Interviewer: The target is a DUF1934 domain-containing protein from Eubacteriaceae.

Target sequence: MTETLENHPGEKQVWLSIVSEVTAQGDTDRTEFVTEGAFYRESDAECLSYRETEVSGMSGTTTTVRLEPDKVSVIRLGSVNALMEFEKGKRCVAMYTTPFGDVPLSIQTRAITVDRNEANEPVQIHLDYVIGVEGKTNSVNTMTIEVRDRK

Starting minibinder sequence: MVNLEGLTIREILEDLREKVSKFDEKVKAGEATEEQKREVAYYIAVIAAVYQEGQRGRRAIKLLHKAKNASYEDFVEEAIKFIKEEKEELER

Modelled complex:
């Protein structure tokens, strides 16, 4: 195993293209943005991290997408703090933290797809999941992250 | 004290509109409290949680961060605007 001496401890600079779609009550809401980010390996996981901007309303938050063999975690730290865990076929719970209180969520993951290049690095992550709030209020979500090397 | 169990987004928005109207009356009478503001804001927080990464979710969470230190009057104004925008989105 080789330390990534040429790039810093395990970190590679990438472009991230992030497309999210949320459907609730038959109405679909879509966002798309491109941002600079970092890819690195950490023990048993691969991580993609980026800083949120005013576009997302979470300026001051760093988001890390942590990939494990059968699990994806989206970790937000800063102005917004949240941990969302995605495991196919499982209903996970999370707390969505706001300045006015925490909102309990359920996360039902329907699909996780990770596409990789010849170097076995992730180039696309696709999450398909249902968020439930207050037992009945839910949304169907997809998040697609495309990863490109940055020079 | 807010109980939103079993409500749809449309029902939450309708209840929120009523709560904002009542809160506005308290603000105008000089009787508003932080607990009342927090109660109204929780409706918006639930909407933010449902819409997550979408534009509506981002708009809702942005409002909540701005509102944390806003006057009661400014909060009411932003909440009314938010409700109007969300109702328009649902009608498209």
């Amino acid at each position: 195993m080789t330390e990534t001496l040429e790039n810093h401890p395990g970190e590679k600079q990438v472009w991230l293209s992030i497309v999210s779609e949320v459907t609730a009550q038959g109405d679909t809401d879509r966002t798309e943005f491109v941002t600079e980010g970092a890819f690195y390996r950490e023990s048993d996981a691969e991580c993609l991290s980026y800083r949120e901007t005013e576009v997302s309303g979470m300026s001051g938050t760093t988001t890390t997408v942590r990939l494990e063999p059968d699990k994806v975690s989206v970790i937000r730290l800063g102005s917004v703090n949240a941990l969302m865990e995605f495991e196919k076929g499982k209903r996970c719970v999370a707390m969505y933290t706001t300045p006015f209180g925490d909102v309990p969520l359920s996360i039902q993951t329907r699909a996780i797809t990770v596409d990789r290049n010849e170097a076995n690095e992730p180039v696309q992550i696709h999450l398909d999941y249902v968020i439930g709030v207050e037992g009945k209020t839910n949304s169907v979500n997809t998040m697609t992250i495309e990863v490109r090397d940055r020079k | 004290m807010v109980n939103l169990e079993g409500l749809t987004i449309r029902e939450i928005l309708e209840d929120l509109r009523e709560k904002v109207s009542k809160f506005d009356e308290k603000v105008k009478a000089g009787e508003a409290t932080e607990e009342q503001k927090r109660e109204v804001a929780y409706y918006i927080a639930v909407i933010a949680a449902v819409y997550q990464e979408g534009q509506r979710g981002r708009r809702a969470i942005k409002l909540l961060h701005k509102a944390k230190n806003a006057s009661y009057e400014d909060f009411v104004e932003e909440a009314i605007k938010f409700i109007k925008e969300e109702k328009e989105e649902l009608e498209r």

Designer: None of these binders has been made or tested; structures and outcomes alike are computed.

Interviewer: Any binding penalty from the binder substitution A49H?

Designer: Yes, a predicted penalty, so the starting design remains the template, our best so far. In helix 2, A49 rests against target Y96 and V103. Histidine keeps both and reaches target L105, but binder G6 loses its backbone hydrogen bond to target E134. This largely hydrophobic patch may be a poor home for a polar ring.

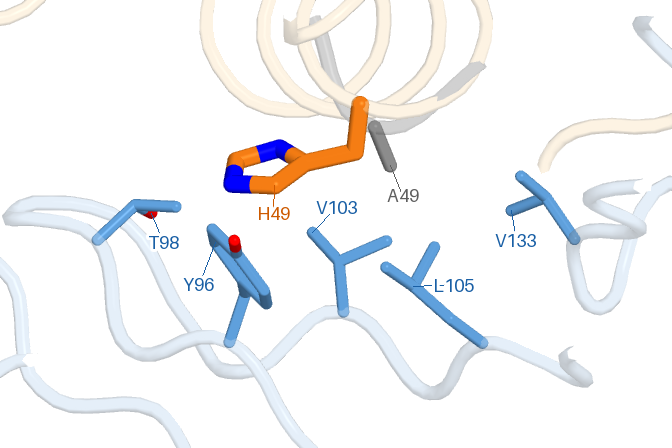
A49H beside target Y96, V103 and L105, with the old side chain gray, the new one orange and target residues blue. The close-ups each come from a single predicted structure, whose polar contacts are dashed; the discussion ignores those that don't recur across predictions.

Interviewer: How should A41G rank against the template?

Designer: Above it in predicted binding, so it is carried forward. Alanine in helix 2 touches target F100, whereas glycine hardly does, and binder F75 now meets that ring. Removing the methyl group may make room for this aromatic pairing.

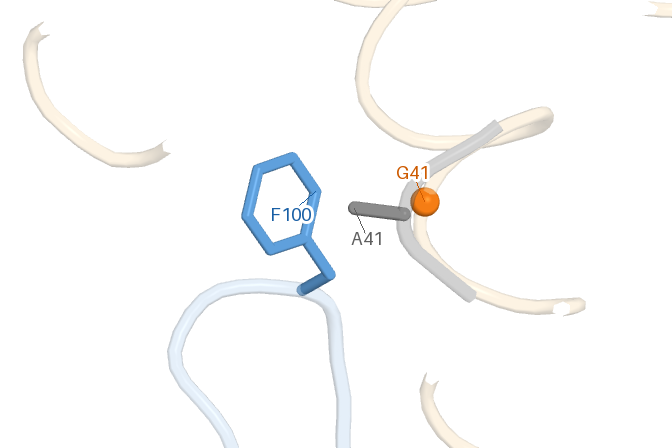
A41G with target F100.

Interviewer: True or false: R38F with Q55N changes binding very little.

Designer: True, as modelled, and the template stays. In helix 2, F38 lies against target F100 and G101, where arginine only grazed F100. In helix 3, N55 keeps the backbone hydrogen bond to target D29 but lacks glutamine's bond to the target R30 backbone. The effects might cancel, or both might be small.

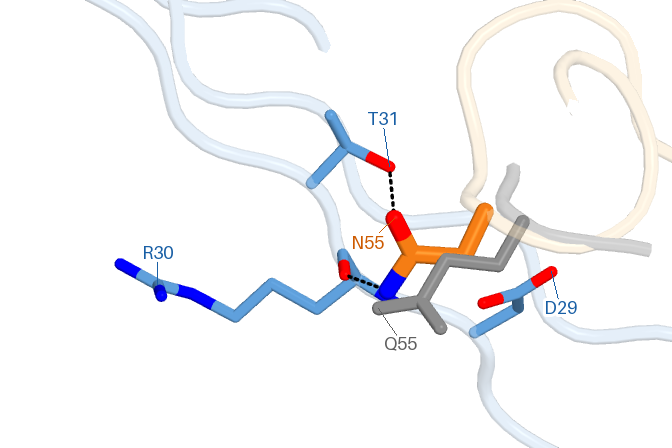
Q55N with target D29, R30 and T31.

Interviewer: Does A67T cost any binding?

Designer: No, it brings a predicted bonus and joins the template. This helix 3 position actually loses most of its contact with target F100. Elsewhere, binder Y42 gains a hydrogen bond to the target D102 backbone, and binder N3 and I12 reach target K136 and Q25. The benefit may be indirect, since threonine's own contacts don't explain it.

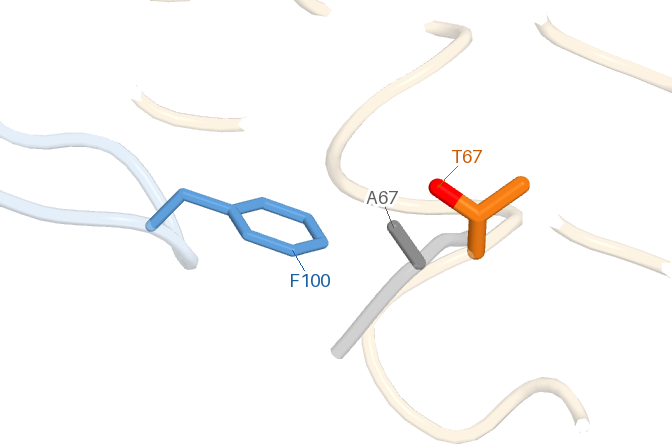
A67T with target F100.

Interviewer: Where does E5Q rank?

Designer: Below the template in predicted binding, so glutamate stays. This loop residue loses its backbone hydrogen bond to target T137 and finds no lasting replacement, while binder N3 leaves target K136. Glutamine has the same backbone, so I suspect that removing the charge shifts the loop.

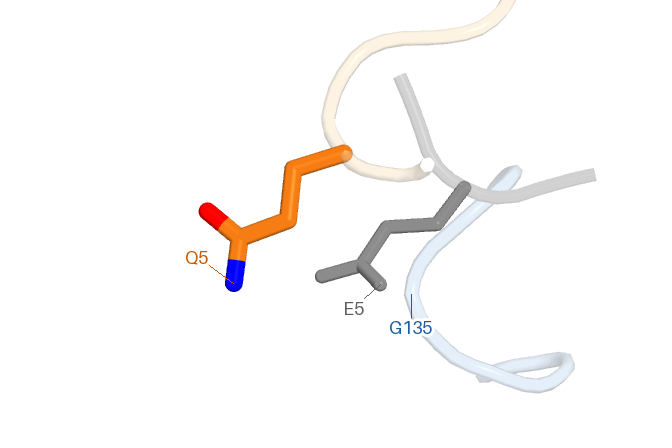
E5Q near target G135, with the old binder laid onto the new pose.

Interviewer: True or false: Y51F makes little difference to binding.

Designer: True in the prediction, and it isn't kept. At the end of helix 2, tyrosine hydrogen-bonds to the target A24 backbone and touches target A24 and D29. Phenylalanine lacks the hydroxyl and settles against target V22 and A24. Nonpolar contact may compensate for the missing bond.

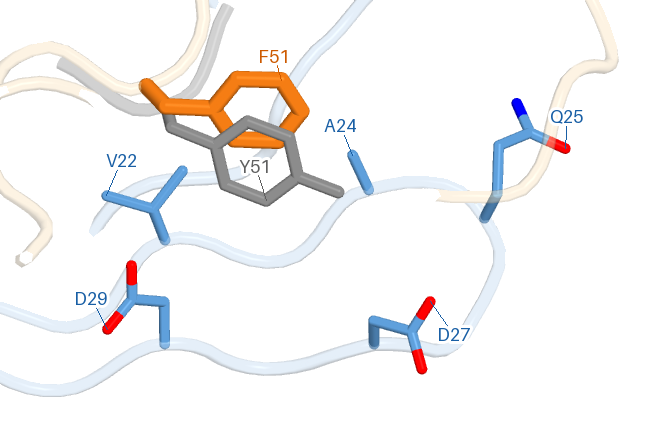
Y51F with target V22, A24 and D29.

Interviewer: Any penalty from G41Y?

Designer: Yes, a large predicted one, so glycine stays. Tyrosine reaches target P99 and F100, but neighbouring binder Y42 loses its hold on target G101 and D102, and binder V46 leaves target V103. With glycine ahead of both alanine and tyrosine, I infer that bulk here keeps helix 2 from seating properly.

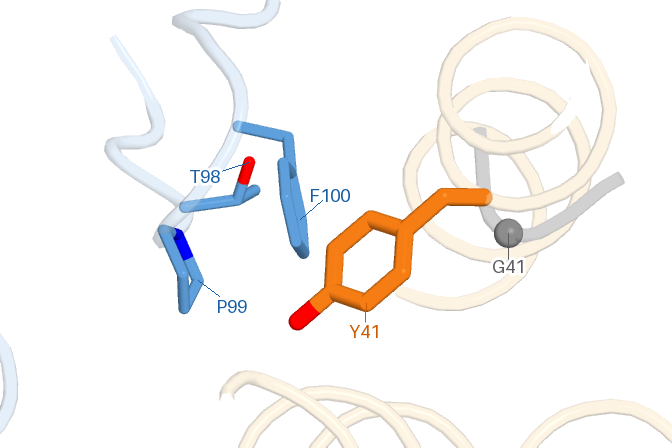
G41Y with target T98, P99 and F100.

Interviewer: How does A49V compare with the template?

Designer: Level in computed binding, so alanine remains. Valine keeps target Y96 and V103 and trades target V133 for L105. Histidine also reaches L105 yet fares worse, which suggests that this patch accepts a small aliphatic group more readily than a larger, polar one.

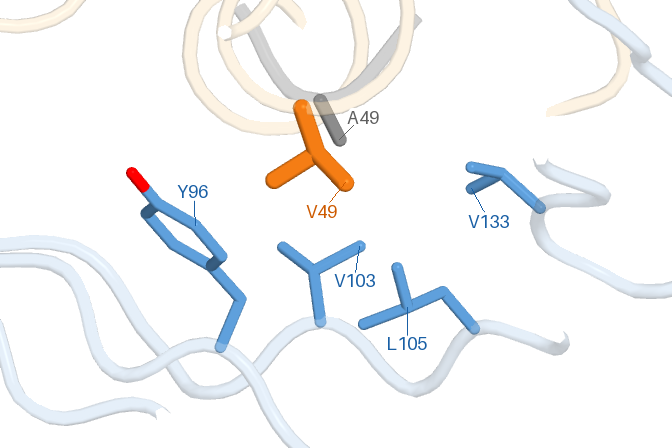
A49V with target Y96, V103, L105 and V133.

Interviewer: True or false: R56F with L64A leaves binding much as it is.

Designer: False; predicted binding improves, and both helix 3 substitutions enter the template. Position 56 gives up its salt bridge with target D27 but keeps its backbone bond to target D29. Alanine at 64 lets go of target T98 while still touching P99 and F100. Binder I9 also gains a backbone hydrogen bond to target D27. The binder may be settling differently, but this step can't assign the credit to either substitution.

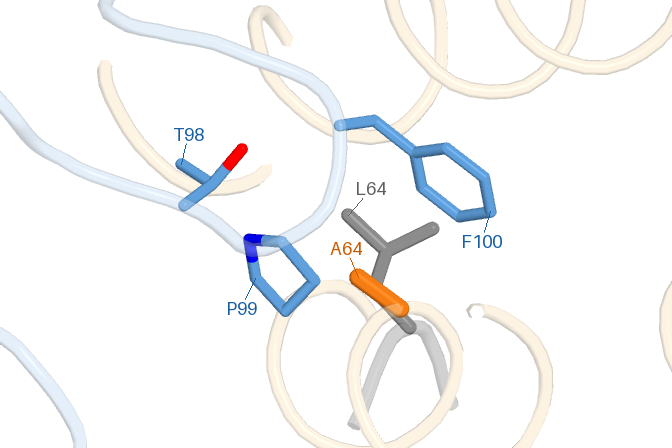
L64A with target T98, P99 and F100.

Interviewer: Is there a binding cost to A64Y?

Designer: Yes, a cost is predicted, so alanine stays. Tyrosine adds target T98 to the P99 and F100 contacts, but binder I61 loses its own contact with that threonine. The large ring may displace a useful neighbour.

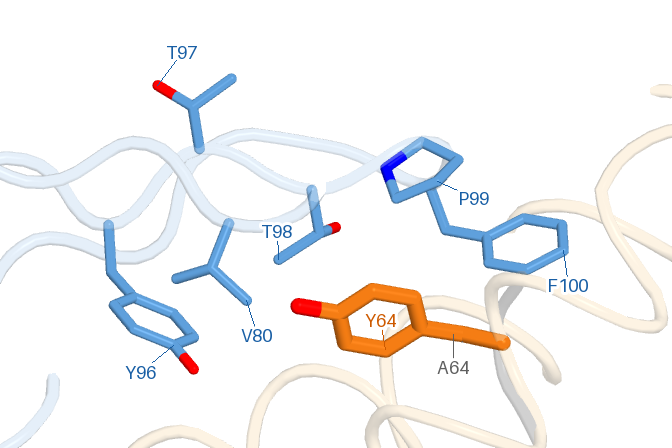
A64Y with target T98, P99 and F100.

Interviewer: Where would you place F75N?

Designer: Below the template in expected binding, so it is dropped. From helix 4, phenylalanine leans on target F100, which the shorter, polar asparagine scarcely reaches. Binder Q55 also loses its bond to the target R30 backbone. The result supports the idea that target F100 benefits from a large hydrophobic partner.

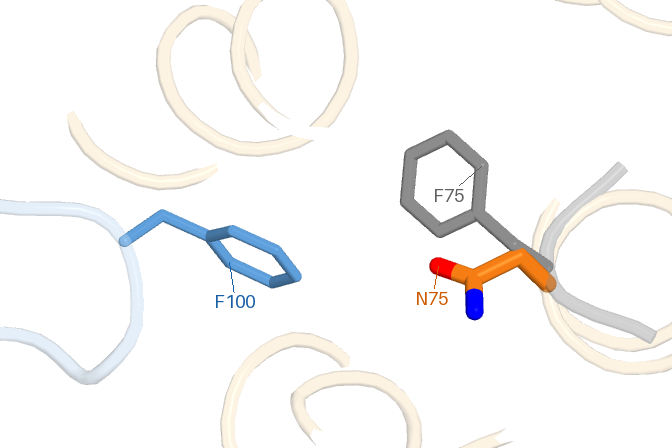
F75N with target F100.

Interviewer: True or false: E5Q with Q55V hardly alters binding.

Designer: True, by prediction, and neither is adopted. In this template E5 touches target K136, while Q5 instead hydrogen-bonds with target T137 and N138. Valine at 55 keeps the backbone bond to target D29 but loses the R30 bond and T31 contact. Gains may offset losses, though E5Q alone is unfavorable in an earlier template, so I wouldn't call it helpful.

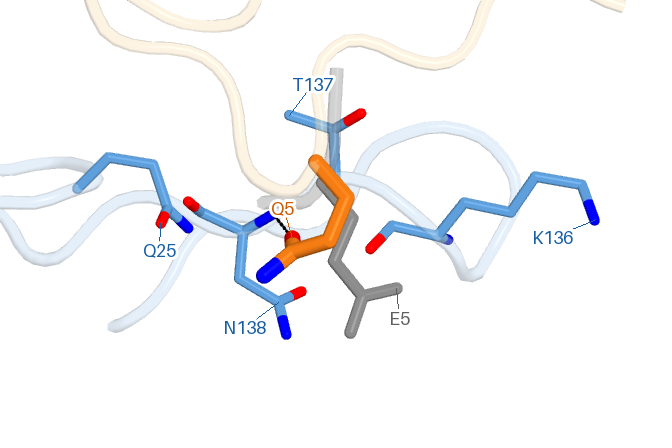
E5Q with target K136, T137 and N138.

Interviewer: Any penalty from K87L?

Designer: None predicted, and no bonus either, so the template is unchanged. Neither lysine nor leucine at this helix 4 position makes lasting contact with the target, which probably explains the indifference.

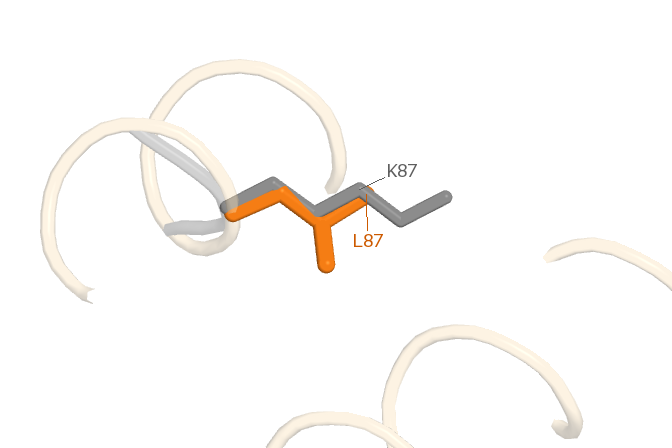
K87L, with no target residue near enough to draw.

Interviewer: How should G57K with H65V rank?

Designer: Far below the template in predicted binding, so both are discarded. In helix 3, H65 hydrogen-bonds to the target S79 backbone and lies against target S79 and P99. Valine's side chain cannot form that bond and only brushes P99. Position 57 goes from grazing target D29 to grazing M58 and Y96, while binder Q55 and R58 lose hydrogen bonds to the target backbone. Crowding by lysine, loss of histidine or both could be responsible.

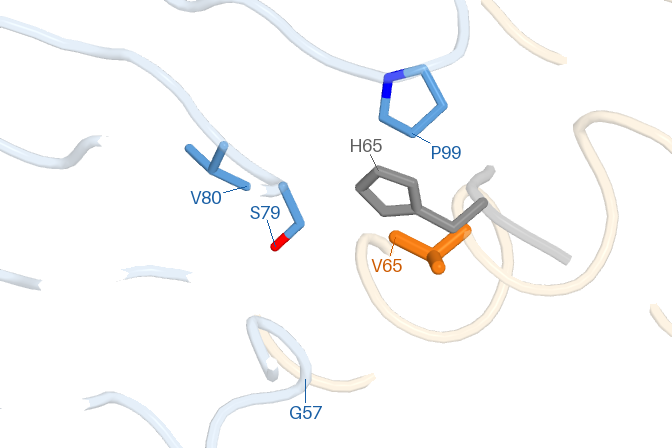
H65V with target S79, V80 and P99.

Interviewer: True or false: Y42E with Q55G changes binding very little.

Designer: True, as computed, and the template stands. Glutamate gives up tyrosine's contacts with target G101, D102 and V103 and merely skims F100. Glycine at 55 retains only the backbone bond to target D29. Meanwhile, binder L4 gains a backbone bond to target N138, and binder E5 a salt bridge with target K136. These may compensate, but the contacts don't fully explain the tolerance.

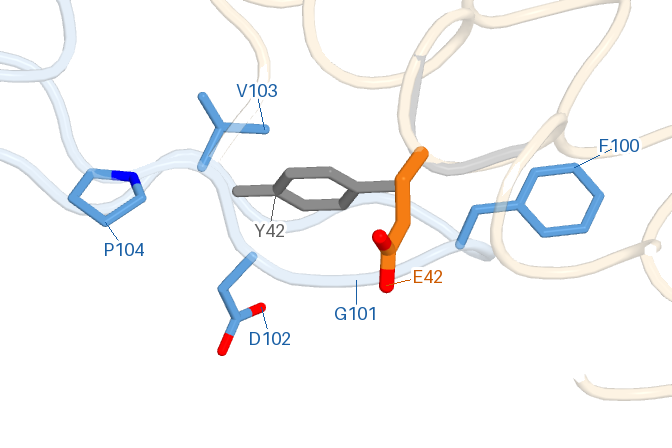
Y42E with target F100, G101, D102 and V103.

Interviewer: Which design is best overall?

Designer: The one carrying A41G, R56F, L64A and A67T. Its predicted binding is far better than the starting design's, and its interface is modelled with confidence.

Final sequence: MVNLEGLTIREILEDLREKVSKFDEKVKAGEATEEQKREVGYYIAVIAAVYQEGQFGRRAIKLAHKTKNASYEDFVEEAIKFIKEEKEELER

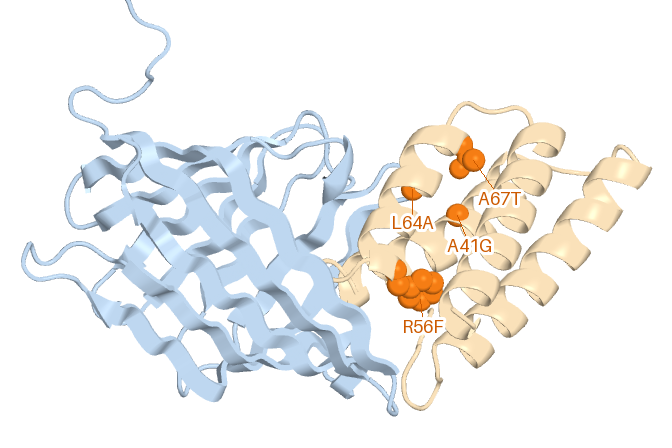
The final complex, with the target pale blue, the binder pale orange and side chains that differ from the start as orange spheres.

Interviewer: What does this target want from a binder?

Designer: Around target P99 and F100, the predictions favor room plus a hydrophobic partner: glycine at binder position 41, alanine over tyrosine at 64, and phenylalanine at 75. They also favor threonine at 67, for unclear reasons, while F56 is supported only together with A64. Against target Y96 and V103, they prefer alanine or valine at binder position 49.

Polar contacts complete the modelled interface. Binder E53, R58 and K62 form salt bridges with target R76, E52 and E54, respectively, though no step probes them. Binder positions 55 and 56 hold target D29 through their backbones, which may be why 55 tolerates varied side chains in paired substitutions.

The predictions argue against tyrosine at 41 or 64, histidine at 49, asparagine at 75, E5Q alone, and G57K combined with H65V. Above all, they favor leaving space at 41, where a large side chain gains contacts of its own while its neighbours lose theirs.